Student: What surface does this 65-residue minibinder cover on its target, a DUF1699 domain-containing protein?

Target: MKIRVVSSKNEIRSLKPDEKMVHLAFRPSNVDLLALLQRCPRLKLIQVPPSYKRTMSSAISVFLDMQGVEVVEGDVWGHRKDLDAYFTVHDQTVEDIRGMVGRGMPPEVMAAEVQKTAKLAPELIKYIARTMASA

Starting binder: SIEERLYQRALSELREIGKKNGVNFDPVIKMVEKFHARIKSKRKLRIFLRAGVKLAKEIVEEAEQ

This is the structural model for those sequences.
Amino acid sequence: MKIRVVSSKNEIRSLKPDEKMVHLAFRPSNVDLLALLQRCPRLKLIQVPPSYKRTMSSAISVFLDMQGVEVVEGDVWGHRKDLDAYFTVHDQTVEDIRGMVGRGMPPEVMAAEVQKTAKLAPELIKYIARTMASA
Amino acid sequence: SIEERLYQRALSELREIGKKNGVNFDPVIKMVEKFHARIKSKRKLRIFLRAGVKLAKEIVEEAEQ
């Protein structure tokens, strides 16, 4: 599972149109979010900096929801964007989450368990788990 | 239809907000046009149109800060 890391608002216009998951390593404005939606029409997930969601208005939240886009808070802890524009969630981690979903593990317990071996945000882990429940 | 009138009113309002405040809302207008062309739910269309107009007003308010 690969997440495109975006370092600045100026980078948005250079993204591939088929990106499904992005991480914004900055606090986006509403204009930045609109530019992102326009550039990536198949987008499903935006990971934003911690504490960003409390600043979001109902209007942008409804707009993103109607576009089928989820927003999660998180970080990519030590990711070297100069080496790889994509942050990778390893296949083993994805399979571990799948097993936990299959066993009916509560989301909070699952996030804590996964974090023992993977540097992933709790909301991202829960998002991944939700995508498996709909499959 | 009522939905078509709401749609045309939303587009007109987005253009007027942009003109009055010197902000180009063509990106919002294009997303609204695209959503209108593909959505079949009248309820979702109404919700989206209102959110788009409200978002434009919020962007203007942010620029005034």

Tutor: A mostly helical patch, where the target's hydrophobic Leu34, Val62, Phe63 and Met66 lie alongside polar Asn30, Ser57 and Gln67. All structures and effects on binding here are computed predictions, not measurements.

Student: Would Phe35Ile + Leu55Val + Ile59Leu be worth keeping in the binder? Phe35 touches target Met66, Leu55 touches target Asn30, Leu34, Ile60 and Phe63, and Ile59 touches target Asn30 and Val31.

Tutor: No, predicted binding declines sharply, and no reliable pose emerges. Shortening the well-surrounded Leu55 may leave a gap, but any of the three changes could be responsible.

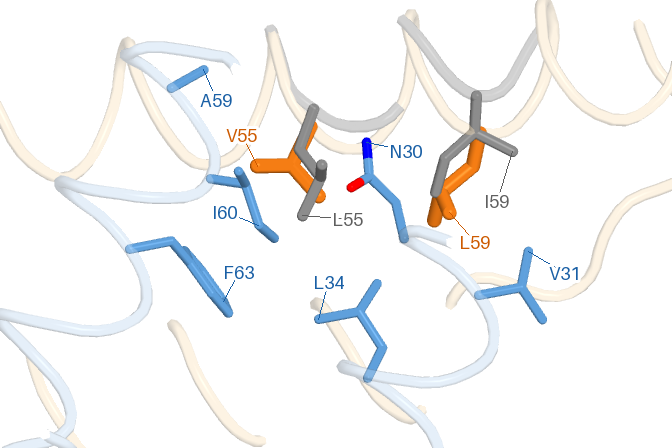
Leu55Val + Ile59Leu near target Asn30, Val31 and Phe63, with old side chains gray, new ones orange and target residues blue. Here and below, any dashes link polar atoms that lie close in one sampled model; the text follows the consensus of the predictions, so the two can differ.

Student: What does Met31Gln do to affinity? Met31 rests against target Leu37, Gln38 and Phe63.

Tutor: It leaves predicted affinity about the same. Glutamine meets target Phe63 and Gln67, while binder Lys34 and Arg38 gain hydrogen bonds to the target backbone, perhaps offsetting the lost packing.

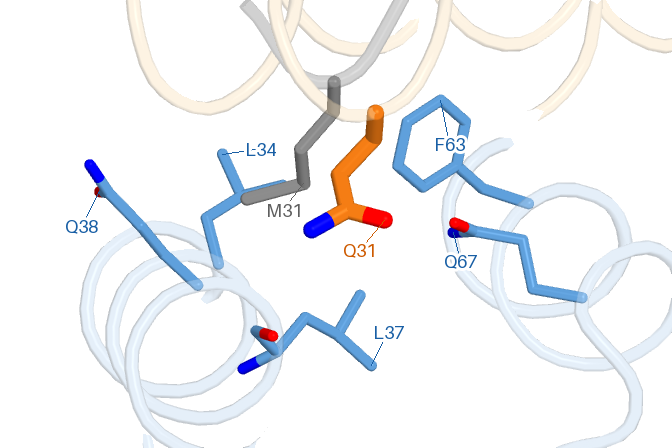
Met31Gln near target Leu37, Gln38, Phe63 and Gln67.

Student: Does Phe35Glu + Phe48Glu + Lys54Thr give the target a stronger partner? Both phenylalanines touch target Met66, Phe48 also touches target Phe63, and Lys54 hydrogen-bonds to target Ser58.

Tutor: No, a far weaker one is predicted. Glu35 only grazes the target and Thr54 loses the hydrogen bond, though Glu48 gains one to target Gln67. Placing carboxylates against hydrophobic residues probably costs too much hydration.

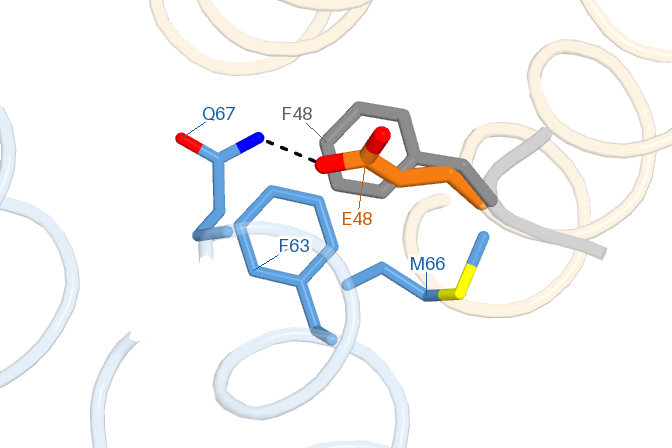
Phe48Glu beside target Phe63, Met66 and Gln67.

Student: Glu58 hydrogen-bonds to target Ser57. Would Glu58Phe be worth adopting?

Tutor: No, modelled binding falls steeply, and the binder's placement becomes uncertain. Phenylalanine cannot make that bond and probably suits this polar edge poorly.

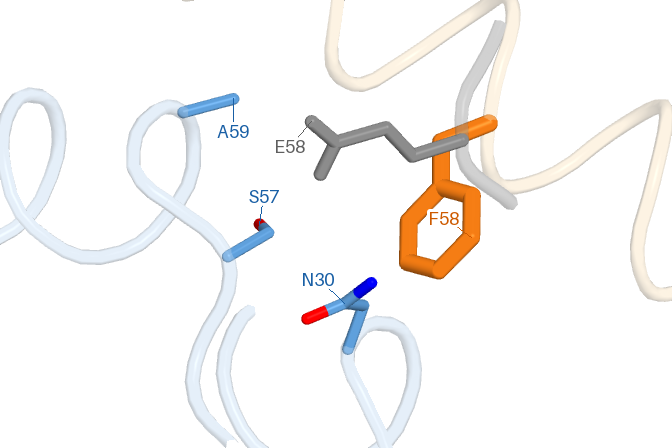
Glu58Phe near target Asn30, Ser57 and Ala59.

Student: Glu62 lies against target Asn30 and hydrogen-bonds to it. How does Glu62Asp affect affinity?

Tutor: Computed affinity hardly moves. The shorter aspartate makes no lasting target contact, which suggests that this bond is dispensable.

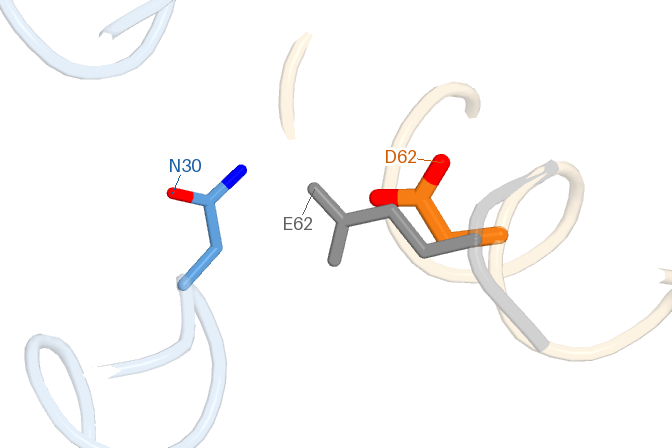
Glu62Asp beside target Asn30.

Student: Does Phe48Asp, replacing the ring against target Phe63 and Met66, make a stronger partner?

Tutor: No, a much weaker one is expected, with no dependable pose. This single change suggests that a short, charged side chain cannot replace hydrophobic packing here.

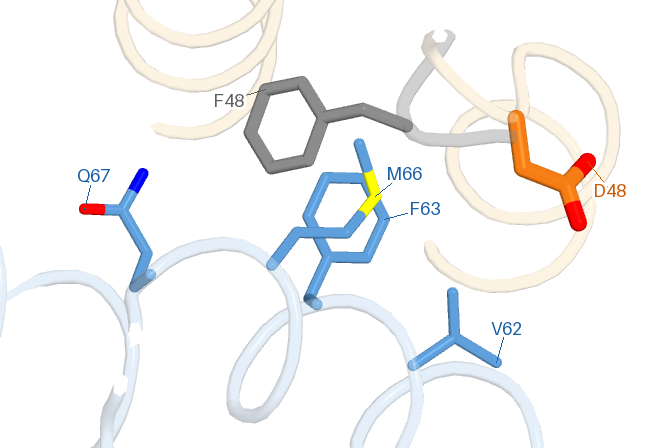
Phe48Asp near target Phe63 and Met66.

Student: Would Pro27Gln + Phe48Tyr + Ile59Leu help binding? Pro27 grazes target Gln38, Phe48 meets target Phe63 and Met66, and Ile59 meets target Asn30 and Val31.

Tutor: No, predicted binding declines. Gln27 makes only glancing contacts, Tyr48 trades target Phe63 for Val62, and Leu59 adds target Leu34. The tyrosine's hydroxyl may disturb the packing, but its effect is not isolated.

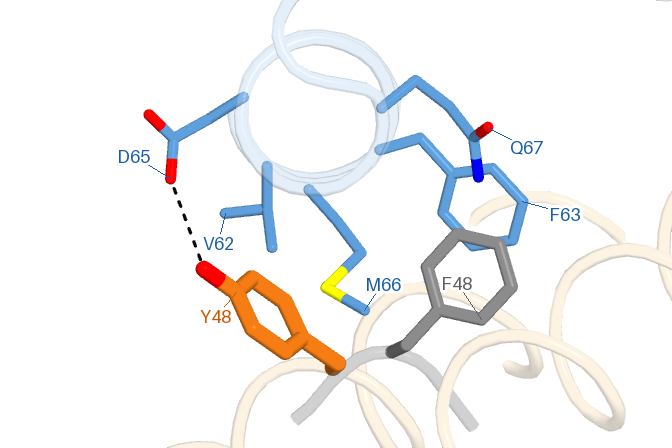
Phe48Tyr near target Val62, Phe63 and Met66.

Student: What does Arg38Ala + Ala51Gln do to affinity? Arg38 hydrogen-bonds to target Gln67, and Ala51 sits against target Val62.

Tutor: It greatly reduces predicted affinity. Ala38 loses contact, while Gln51 still touches target Val62 and bonds to the backbone of target Ala59. Binder Met31 and Ile47 lose some packing, so glutamine's bulk may be shifting the fit.

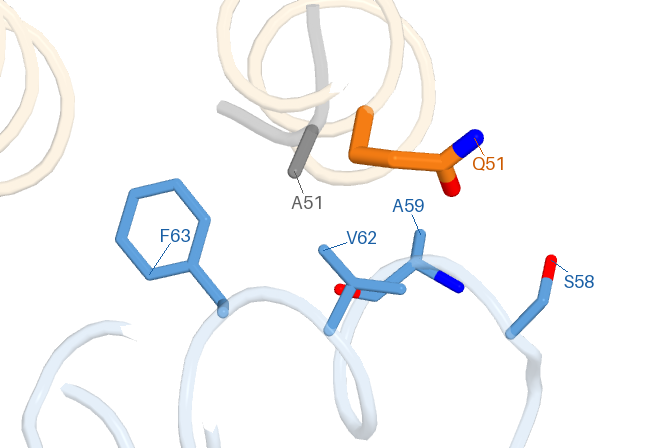
Ala51Gln near target Ala59, Val62 and Phe63.

Student: Is Gly52Ile + Leu55Phe a stronger partner than the current lead? Gly52 just brushes target Phe63, and Leu55 nestles among target Asn30, Leu34, Ile60 and Phe63.

Tutor: No, it is modelled as far weaker. Ile52 reaches target Phe63, but Phe55 misses target Leu34. Two larger side chains may crowd a closely fitting surface.

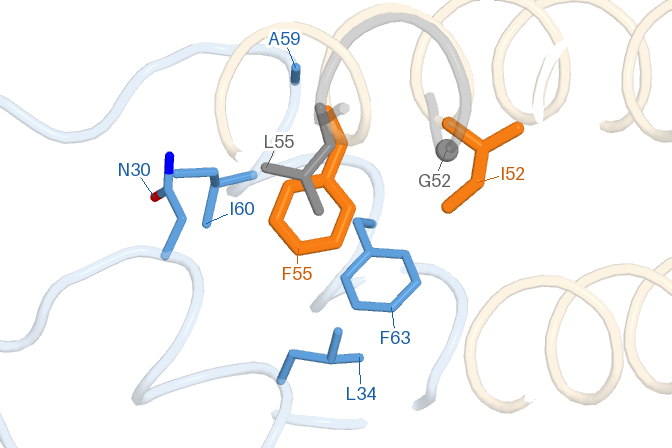
Gly52Ile + Leu55Phe near target Leu34, Ile60 and Phe63.

Student: Would Gly52Tyr alone be worth keeping, at that faint contact with target Phe63?

Tutor: No, computed binding drops sharply. Tyrosine lies against target Phe63, but binder Met31 loses target Leu37 and binder Ile47 loses target Met66. There seems to be little room for bulk.

Student: And how does Ala51Arg + Glu58Leu affect affinity? The original residues meet target Val62 and Ser57, respectively.

Tutor: That variant, which comes just before Gly52Tyr in the series, greatly lowers predicted affinity and has no reliable pose. Crowding at binder position 51 and a lost hydrogen bond at 58 are both plausible causes.

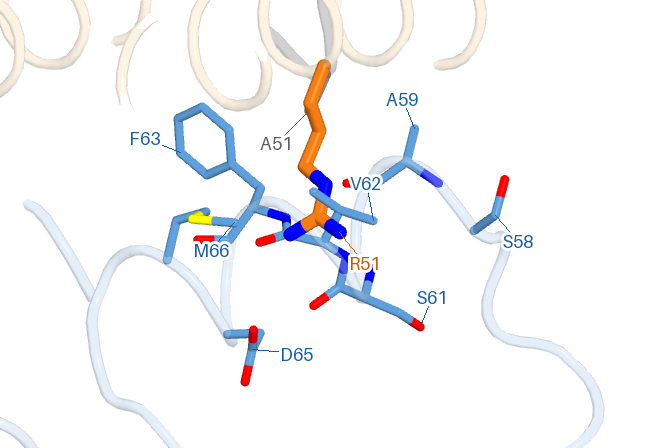
Ala51Arg laid onto the earlier design's pose, near target Ala59, Val62 and Phe63.

Student: Does either of the Gly52 variants replace the current lead?

Tutor: No. After Gly52Tyr, the starting binder still leads.

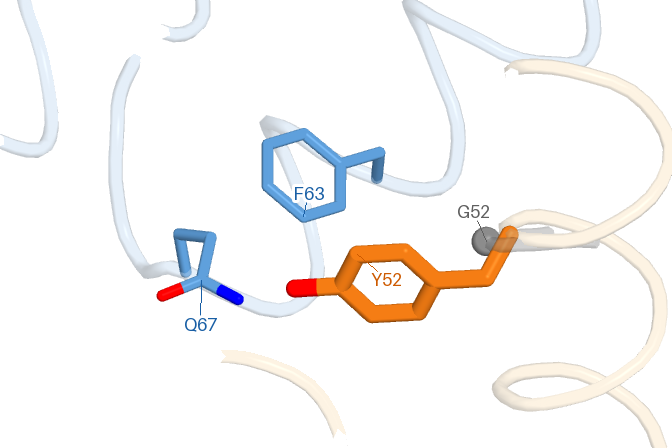
Gly52Tyr beside target Phe63 and Gln67.

Student: Does Phe48Tyr + Glu58Ser make a stronger partner? Phe48 covers target Phe63 and Met66, and Glu58 bonds to target Ser57.

Tutor: No, a weaker one is predicted. Tyr48 keeps those contacts and bonds to target Gln67, while Ser58 bonds to target Asn30 instead. The contacts do not clearly explain the decline.

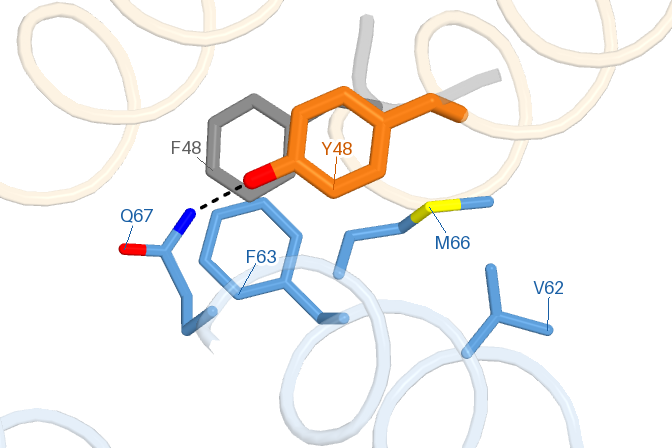
Phe48Tyr near target Phe63, Met66 and Gln67.

Student: Would Arg38Ser be worth adopting, where arginine hydrogen-bonds to target Gln67?

Tutor: Yes, predicted binding improves, and this becomes the current lead. Ser38 has no lasting contact, but binder Met31 and Phe35 reach target Gln67, and binder Ile39 replaces Lys44 and Ile47 against target Met66. Removing the long arginine may let the helices settle differently.

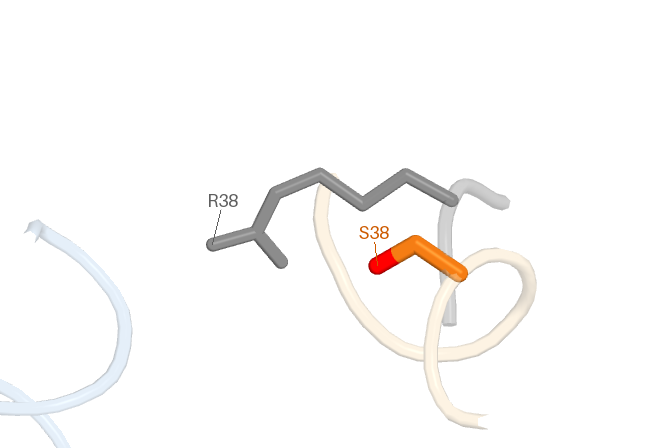
Arg38Ser, with the old binder laid onto the new pose and no target residue close enough to draw.

Student: What does adding Lys30Asp + Lys44Arg + Phe48Leu do to affinity? Neither lysine now holds a target contact, and Phe48 touches target Phe63 and Met66.

Tutor: It raises predicted affinity, so all three carry forward. Leu48 keeps both contacts, Asp30 grazes target Gln38, and Arg44 grazes target Asp65 and Met66. Binder Phe35 gains target Phe63, and binder Ile47 gains target Val62. The smaller, still hydrophobic leucine may let its neighbors close in, though the credit cannot be divided.

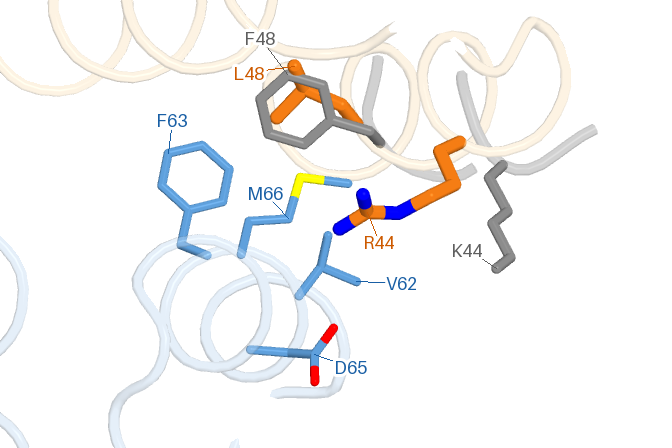
Phe48Leu + Lys44Arg near target Phe63, Asp65 and Met66.

Student: Is Phe35His + Glu62Ser a stronger partner than the current lead? Phe35 now touches target Phe63, Met66 and Gln67, and Glu62 bonds to target Asn30.

Tutor: No, it is predicted to be far weaker. His35 bonds to target Gln67 but loses target Phe63, as do binder Val28 and Ala51, and Ser62 loses contact. Since Glu62Asp is tolerated, the more polar ring at 35 is the likelier cause.

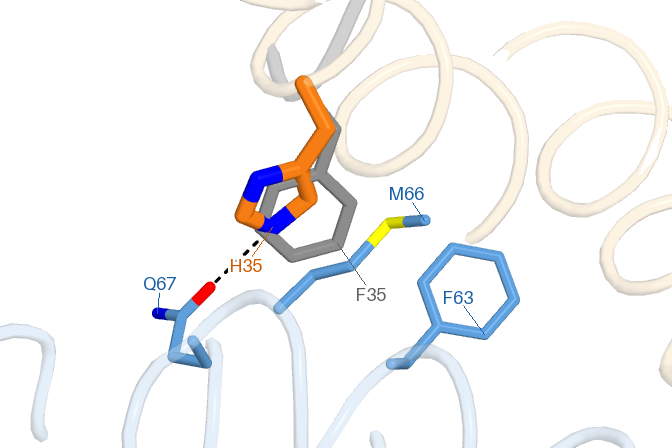
Phe35His beside target Phe63, Met66 and Gln67.

Student: Would Leu14Ile + Phe25Leu be worth keeping? Leu14 in the first helix and Phe25 in a loop make no consistent contact with the target.

Tutor: Yes, modelled binding improves, and both join the current lead. Neither new residue holds a target contact, though binder Pro27 now rests on target Leu34. The effect may be indirect, through the binder's own packing.

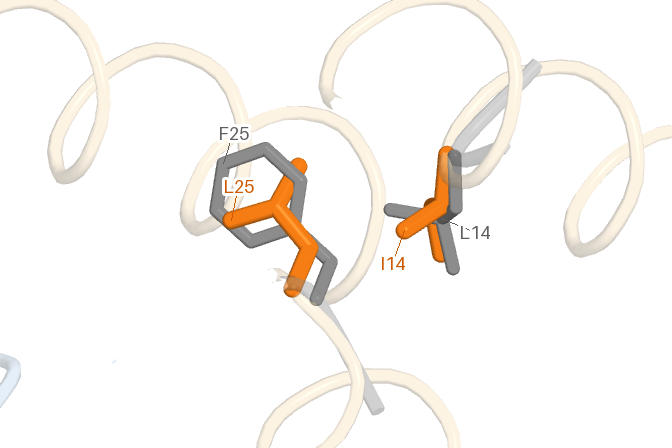
Leu14Ile + Phe25Leu, with no target residue close enough to draw.

Student: Which variant is best overall?

Tutor: The one carrying Leu14Ile + Phe25Leu + Lys30Asp + Arg38Ser + Lys44Arg + Phe48Leu. Its interface is confidently modelled, and its predicted binding is far better than the start's.

Final binder: SIEERLYQRALSEIREIGKKNGVNLDPVIDMVEKFHASIKSKRRLRILLRAGVKLAKEIVEEAEQ

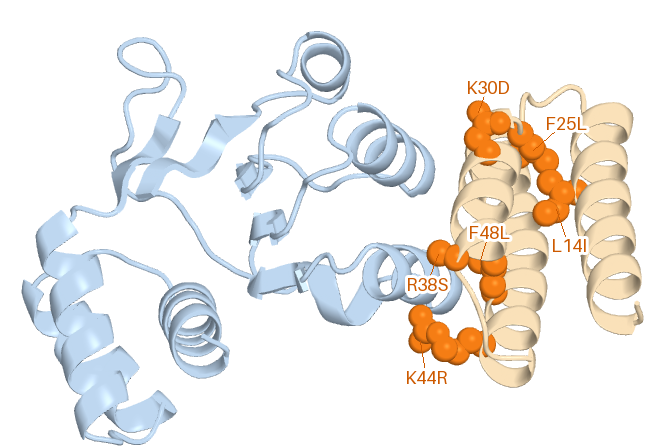
The final complex, with the target pale blue, the binder pale orange and side chains that differ from the start as orange spheres.

Student: So what does this target want from a binder?

Tutor: The predictions favor hydrophobic cover from the binder's second and third helices: Phe35 and Leu48 around target Phe63 and Met66, and Leu55 against target Leu34, Ile60 and Phe63. They favor small residues at binder positions 38, 51 and 52. At the polar edge, they support keeping binder Glu58 bonded to target Ser57 and Asn30, while binder positions 31 and 62 tolerate glutamine and aspartate, respectively. They argue against acidic groups at binder position 48, polar ones at 35, hydrophobic ones at 58, and bulk at 51 or 52, even when it adds contacts.